Student: The target is a topoisomerase C-terminal repeat-containing protein from Arsenophonus sp.: IGQNLKIDTATTHQTGSAMCCPNCDKALLDKPKLVVCEAQCGFKIWKTVCEKTLTTKQVETLVKKGKTGIIKGFKSKAGKNFDAALILKDKTTGAIKFEFENNREIT

The starting design is a 72-residue minibinder: QQQQQAAQQLAEQLHQLMLELQIDLQELMQEARRQRRRRRRRRYRIIIRIKRIIIRIIERQWQRFQRQLLRD

The predicted pose of the binder on its target:
């Protein structure tokens, strides 16, 4: 019975129920351009960073673990291509920063 | 209302600027490591130090706008 219960509840709740806000522990809403706390506590993560659109899994990892693995294909405003991990810098606002390999072979 | 929206826009702009400056700083650090001549490496380290100071100033302004948003 539960194996064929496919989508209605999961689709509706999966957009908002899969992640918890690191600031207030309420659910995060998964919108097309950002992930934002349903309680409007100020936490949000924009899905597009330096011309790279983060996958749902990458956003989930960032929220749950505070950092991602190396994401390839970022492009700066100046047109520079680079790879980096993302770190959740501030749990209150969702502000991020890059973590570069820094020539220390962190990969 | 208008003050809060302007502060939020500025905070978002400062955050984006911090990200771009972090990218530029990383490239400068990589270029400094490629320099074989000690004098050139020292010149790059001075530039890197200045850029770090600028990033700290921008981060403080960003925190200021974030605090303003929380008070409203």
């Amino acid at each position: 019975i539960g194996q064929n219960l496919k989508i209605d509840t999961a689709t509706t709740h999966q957009t908002g129920s899969a992640m918890c806000c690191p600031n207030c522990d309420k659910a995060l809403l998964d919108k097309p351009k950002l992930v934002v706390c349903e309680a409007q506590c100020g936490f949000k993560i924009w899905k597009t960073v330096c011309e790279k659109t983060l996958t749902t899994k990458q956003v989930e990892t960032l929220v749950k673990k505070g950092k991602t693995g190396i994401i390839k294909g970022f492009k700066s405003k100046a047109g520079k291509n680079f790879d980096a991990a993302l770190i959740l810098k501030d749990k209150t606002t969702g502000a991020i920063k890059f973590e570069f390999e820094n020539n220390r072979e962190i990969t | 209302q208008q003050q809060q929206q302007a502060a939020q826009q500025l905070a978002e702009q400062l955050h984006q600027l911090m990200l771009e400056l972090q990218i530029d700083l990383q490239e400068l650090m990589q270029e400094a490591r490629r320099q074989r001549r000690r004098r050139r490496r020292r010149r790059y380290r001075i530039i890197i130090r200045i850029k770090r100071i600028i990033i700290r100033i921008i981060e403080r302004q960003w925190q200021r706008f974030q605090r303003q948003l929380l008070r409203d």

Where do they meet?

Tutor: Mostly along the target's strands and neighboring loops. On the binder's first helix, His15, Leu19, Gln22 and Ile23 cover a hydrophobic surface that includes target Phe82, Ile96 and Phe98. Binder Glu12, Asp24 and Glu59 pair with target Lys44, Lys80 and Lys89, respectively. All structures and binding outcomes here are computed, not measured. Each step is compared with the reference, the best design so far.

Student: What happens to binding with E12L, H15I, Q26T and Q66Y?

Tutor: It is predicted to get much weaker. In the reference, Glu12 engages target Lys44 and Trp46, while His15, Gln26 and Gln66 lie against target Ile96, Phe100 and Thr93, respectively. The variant cannot be placed reliably, so its contacts offer no explanation.

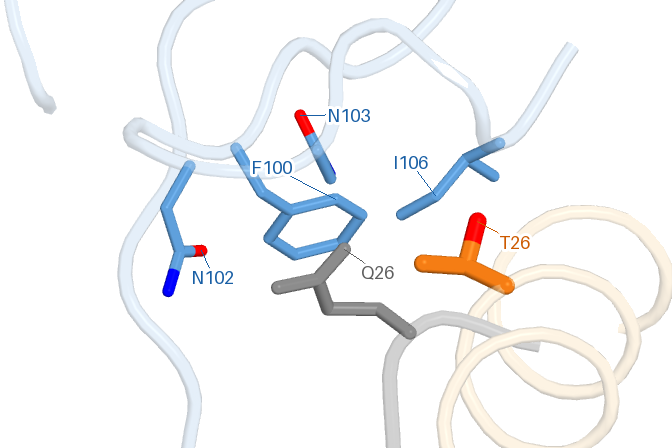
Q26T near target Phe100 and Asn103, with the old side chain gray, the new one orange and target residues blue. In every panel, a dashed line is a polar contact in that particular model; some don't hold up in repeat predictions, and the text doesn't count them.

Student: Does the Q4R, E59D variant lose or gain affinity?

Tutor: It gains predicted affinity and becomes the reference. Binder position 4 has no stable contact either way. On the second helix, the shorter Asp59 keeps the salt bridge to target Lys89, while Glu12 loses its bridge to target Lys44. These contacts don't explain the gain.

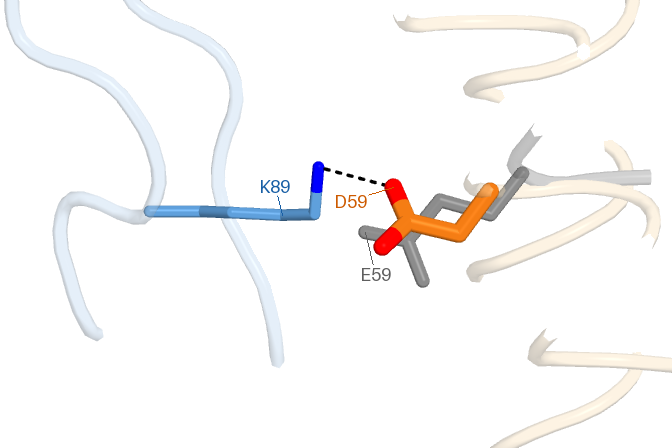
E59D beside target Lys89.

Student: Does Q22E with D24E retain, exceed or fall short of the reference's binding?

Tutor: It roughly retains it in the prediction, and the reference stays. Glu22 keeps the hydrogen bond to the target's Phe98 backbone but loses glutamine's packing against Phe98 and Phe100. Binder Asp24 has no lasting contact in this reference, and Glu24 finds none.

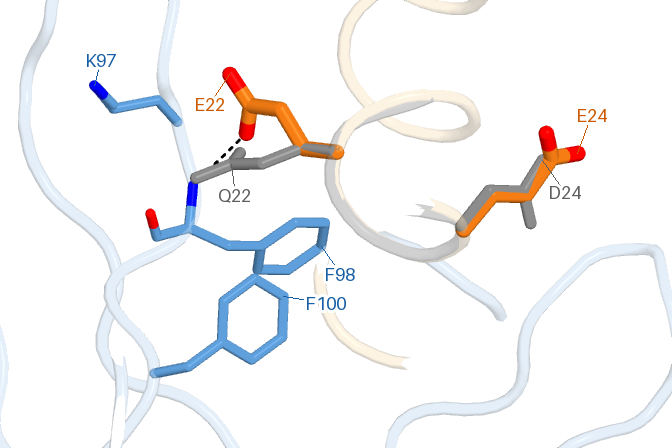
Q22E and D24E with target Lys97, Phe98 and Phe100.

Student: What if we go with E20N, M29L, R33N and D59N?

Tutor: Predicted binding weakens sharply. Asn20 loses the hydrogen bond to the target's Lys77 backbone, Asn33 gives up arginine's contact with target Ile106, and position 29 stays marginal. Asn59 offers target Lys89 a hydrogen bond in place of a salt bridge. Removing those acids may be costly, but no replacement is isolated.

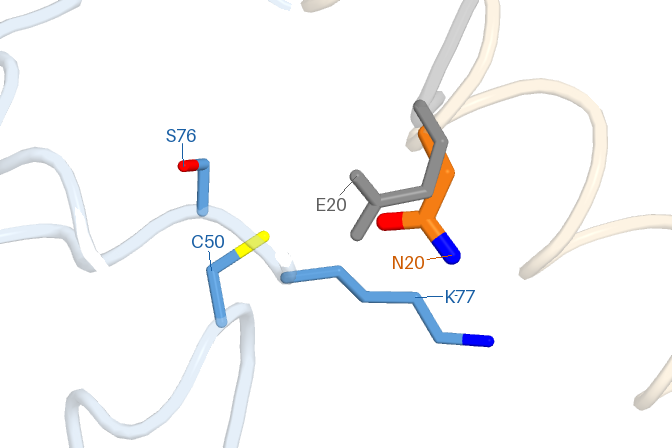
E20N near target Cys50, Ser76 and Lys77.

Student: Is affinity lost or gained with H15Q, E20Y and Q22E?

Tutor: Lost, by prediction. His15 rests on target Ala95 and hydrogen-bonds to the Ile96 backbone, whereas Gln15 only grazes them. Tyr20 spreads over target Cys50, Ser76 and Lys77 but forfeits the Lys77 backbone bond. Glu22 keeps its bond to target Phe98. The added packing perhaps cannot repay the lost hydrogen bonds.

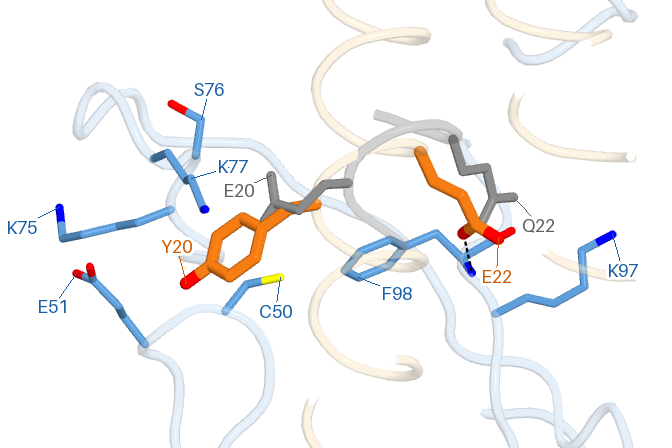
E20Y and Q22E with target Cys50, Lys77, Lys97 and Phe98.

Student: Does the E12V, I23V, E27R, L70F variant match the reference?

Tutor: Its modelled binding falls short, and the binder shifts. Val12 trades a hydrogen bond to target Trp46 for packing, Val23 no longer reaches target Ser76, and Phe70, in a binder loop, meets target Cys41 and Gly42. Arg27 puts a positive charge beside target Lys80, formerly Glu27's salt-bridge partner, so repulsion plausibly contributes.

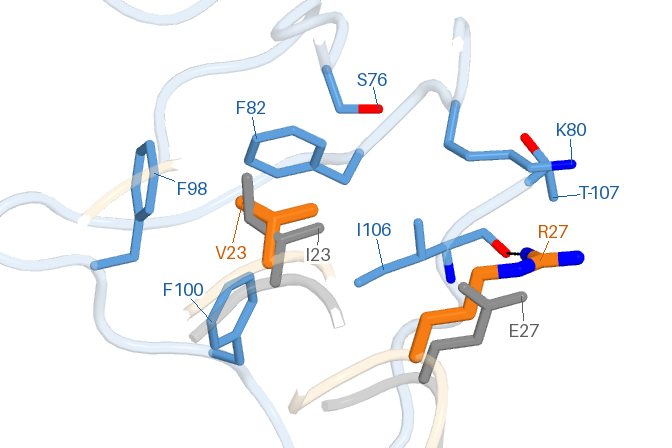
I23V and E27R near target Ser76, Lys80, Phe82 and Phe98.

Student: What happens with L10I, Q26N, A32L and L70V?

Tutor: Predicted binding improves, and all four carry forward. Asn26 still lies against target Phe100, and its shorter amide side chain adds a hydrogen bond to target Asn103. Binder Ile10, Leu32 and Val70 make no stable target contact. Glu12 also regains target Lys44 while losing its Trp46 bond, so Asn26 is only one candidate cause.

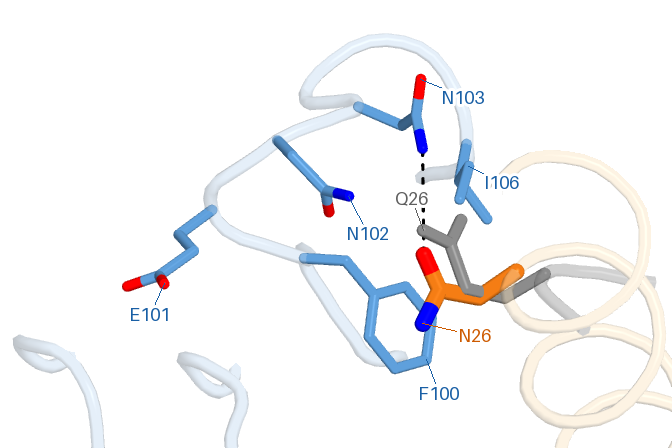
Q26N near target Phe100, Asn102 and Asn103.

Student: Do L19W, Q22V, N26I and E27Q raise or lower affinity?

Tutor: They greatly lower predicted affinity, leaving no dependable pose. Leu19 normally sits on target Ile96, Lys97 and Phe98, where tryptophan may be too bulky. The other replacements remove groups that hydrogen-bond to target Phe98 and Asn103, and the charge that pairs with target Lys80.

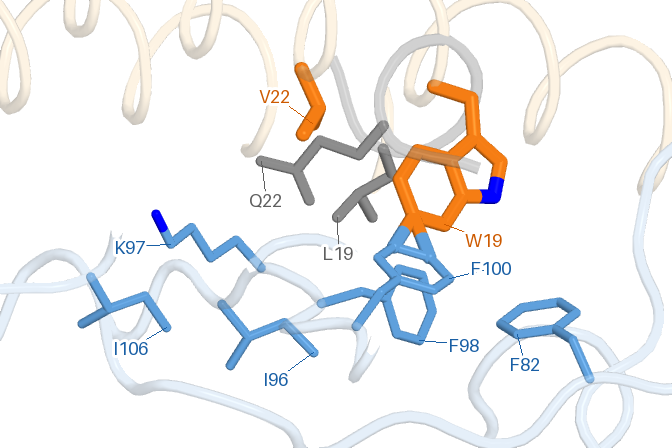
L19W and Q22V with target Ile96, Lys97, Phe98 and Phe100.

Student: Does A11L with H15Q exceed the reference or fall short?

Tutor: It is predicted to fall far short. Binder position 11 has no steady partner before or after. Gln15 loses histidine's packing on target Ala95 and Ile96, along with the backbone hydrogen bond. The ring probably supplies a fit that a flexible amide cannot, although Leu11 could also matter.

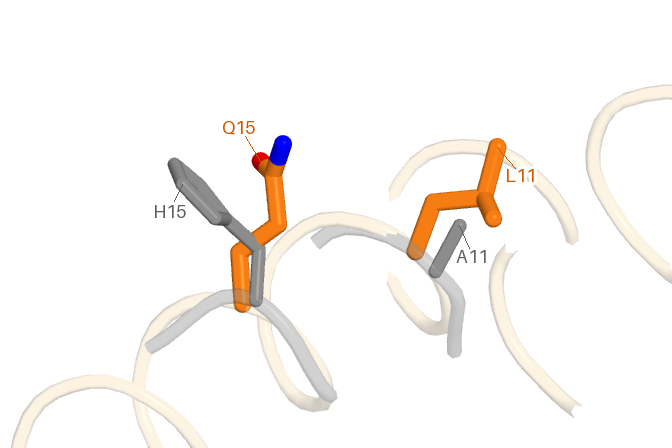
H15Q and A11L, with the old binder laid onto the new pose and no target residue close enough to draw.

Student: What do E20Y and I54M do to binding?

Tutor: It is expected to weaken. Tyr20 again extends from target Lys77 onto Cys50 and Ser76, while position 54, on the second helix, stays off the interface. The binder shifts, and Glu12's bridge to target Lys44 breaks. The larger ring may buy local contact at the expense of overall fit.

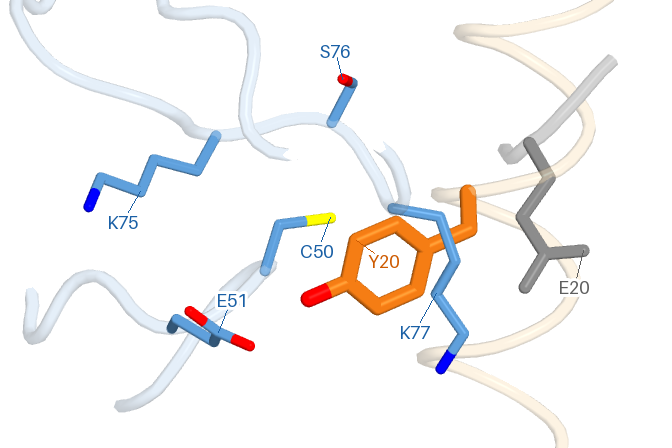
E20Y near target Cys50, Ser76 and Lys77.

Student: Does the L19Y, D59R variant gain or lose affinity?

Tutor: It loses a great deal in the prediction. Tyr19 reaches target Val49 and Cys50, the pose moves, and His15 loses its bond to target Ile96. Arg59 only brushes target Lys89, with the salt bridge gone. Both extra bulk and reversed charge are plausible causes.

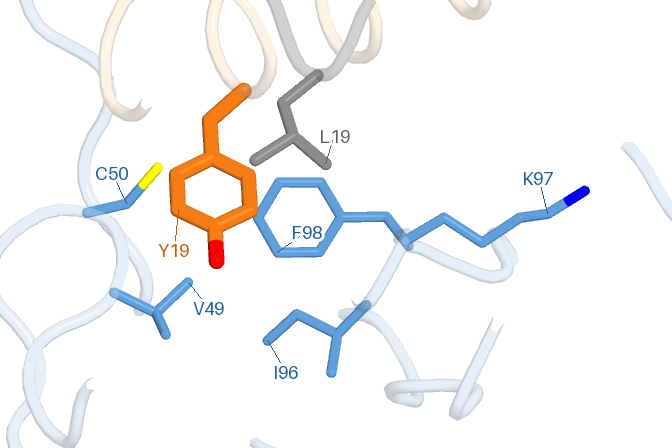
L19Y among target Val49, Cys50, Ile96 and Phe98.

Student: With I23A, D24E and Q66T, does binding match, exceed or trail the reference?

Tutor: It is predicted to exceed it, making this the new reference. Ala23 keeps contact with target Phe82 but gives up Ser76 and Phe98. Thr66 settles against target Thr93, which Gln66 only skims, and Glu24 has no stable partner. The compact threonine may fit better, or alanine may let the helix seat more comfortably, but their effects cannot be separated.

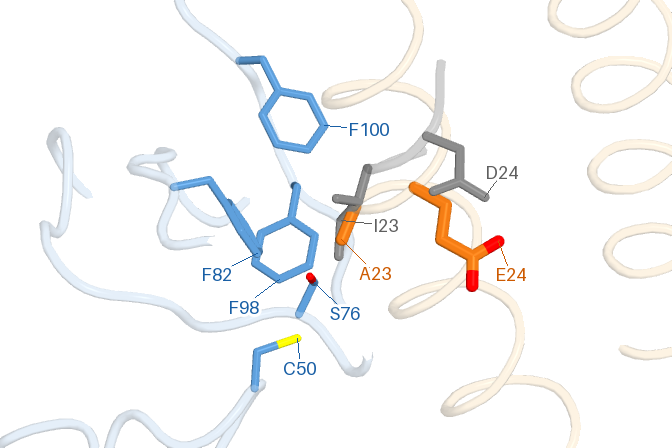
I23A and D24E with target Ser76, Phe82 and Phe98.

Student: What happens if we take L19F and N26H?

Tutor: Computed binding gets far weaker. His26 lies on target Phe100, as Asn26 does. Phe19 keeps leucine's partners and adds target Val49, but the binder moves and His15 loses its bond to target Ile96. The resemblance to Tyr19 suggests that an aromatic ring here displaces the helix.

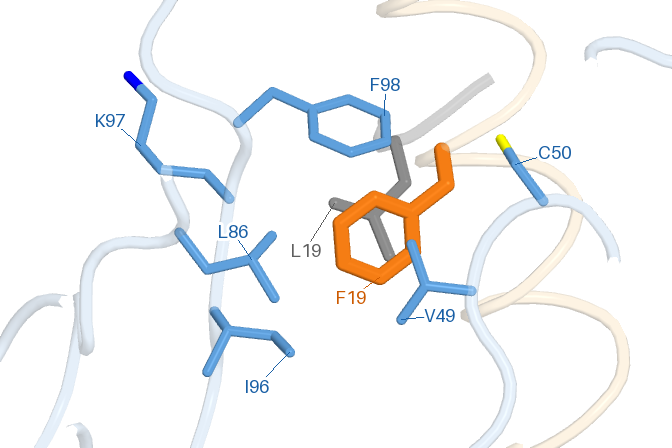
L19F among target Val49, Ile96, Lys97 and Phe98.

Student: Is affinity gained or lost with E12Q, E27M, M29Q and R33K?

Tutor: A large loss is predicted. Gln12 touches target Trp46 without glutamate's hydrogen bond, and Met27 rests on target Lys80 and Phe82 but drops the bond to Ser76. Gln29 exchanges packing on target Asn103 and Ile106 for a hydrogen bond to Asn103, and Lys33 scarcely reaches target Asn102. Several losses may add up.

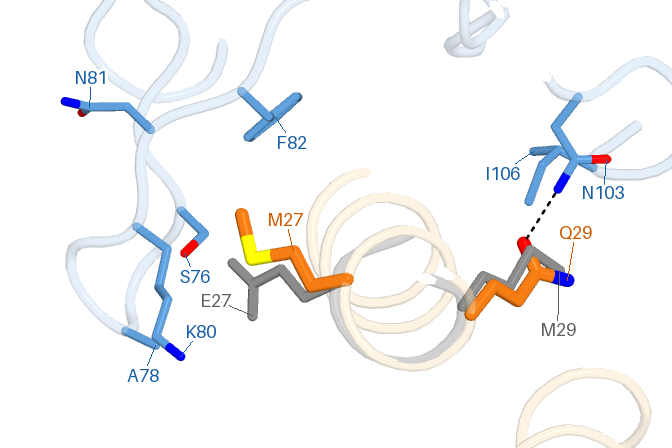
E27M and M29Q with target Ser76, Lys80, Asn103 and Ile106.

Student: Does the L19I, N26L, E27P, R33H variant retain the reference's binding?

Tutor: It falls far short by prediction, with no trustworthy pose to inspect. The original residues contact target Phe98, Phe100, Lys80 and Asn102, among others. Proline lacks the backbone NH used in helical hydrogen bonding, so Pro27 may distort the first helix.

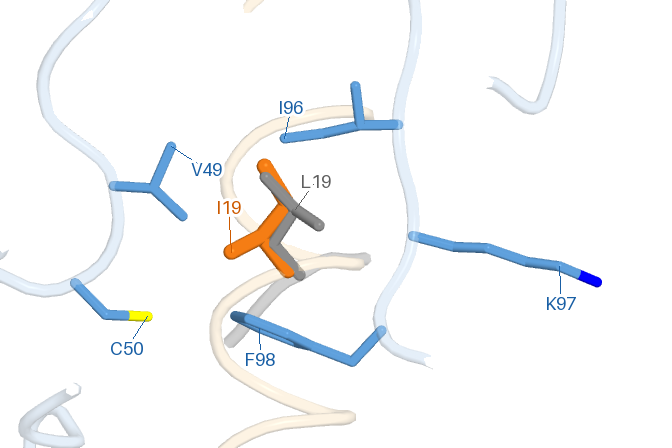
L19I with target Ile96, Lys97 and Phe98.

Student: What happens to binding with E12W, Q22D and R33K?

Tutor: It is predicted to weaken greatly. Trp12 packs against target Trp46 instead of hydrogen-bonding to it, and Lys33 loosens arginine's contact with target Asn102. Asp22 seems too short to reproduce glutamine's bond to the target's Phe98 backbone or its packing on Lys97 and Phe100.

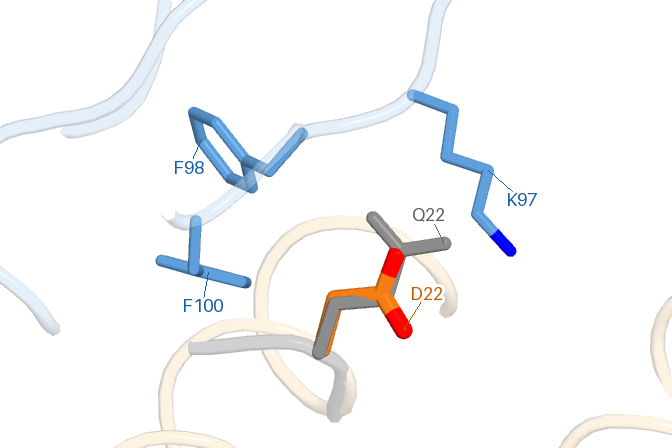
Q22D near target Lys97, Phe98 and Phe100.

Student: Which design is best overall?

Tutor: The one carrying Q4R, L10I, I23A, D24E, Q26N, A32L, E59D, Q66T and L70V: QQQRQAAQQIAEQLHQLMLELQAELNELMQELRRQRRRRRRRRYRIIIRIKRIIIRIIDRQWQRFTRQLVRD

Its predicted binding is far better than the start's, and its interface is modelled with confidence.

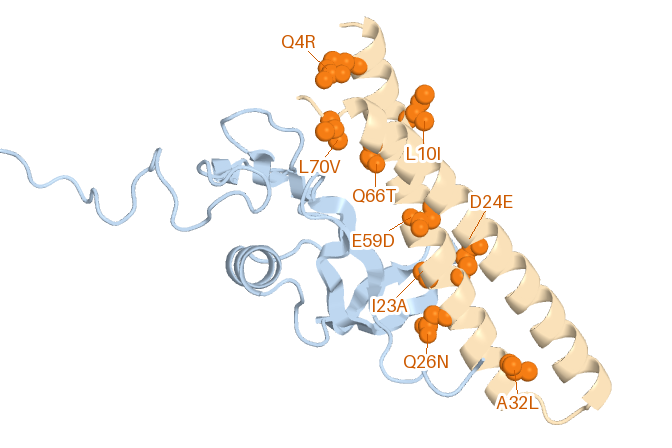
The final complex, with the target pale blue, the binder pale orange and side chains that differ from the start as orange spheres.

Student: What does this target want from a binder?

Tutor: The predictions favor a helix with Leu19 on target Ile96 and Phe98, flanked by His15, Glu20 and Gln22 hydrogen-bonding to the target backbone. Small Ala23 suffices against target Phe82, while Asn26, Met29 and Arg33 follow the target loop from Phe100 to Ile106. Acids are favored at binder positions 12, 27 and 59, facing target Trp46, Lys80 and Lys89, with Trp62 and Thr66 adding second-helix packing.

They disfavor variants with aromatics at 19 or 20, glutamine at 15, positive charges facing the target's lysines, or proline within the helix. Because the replacements come in groups, each preference is an inference, firmest where the pattern recurs.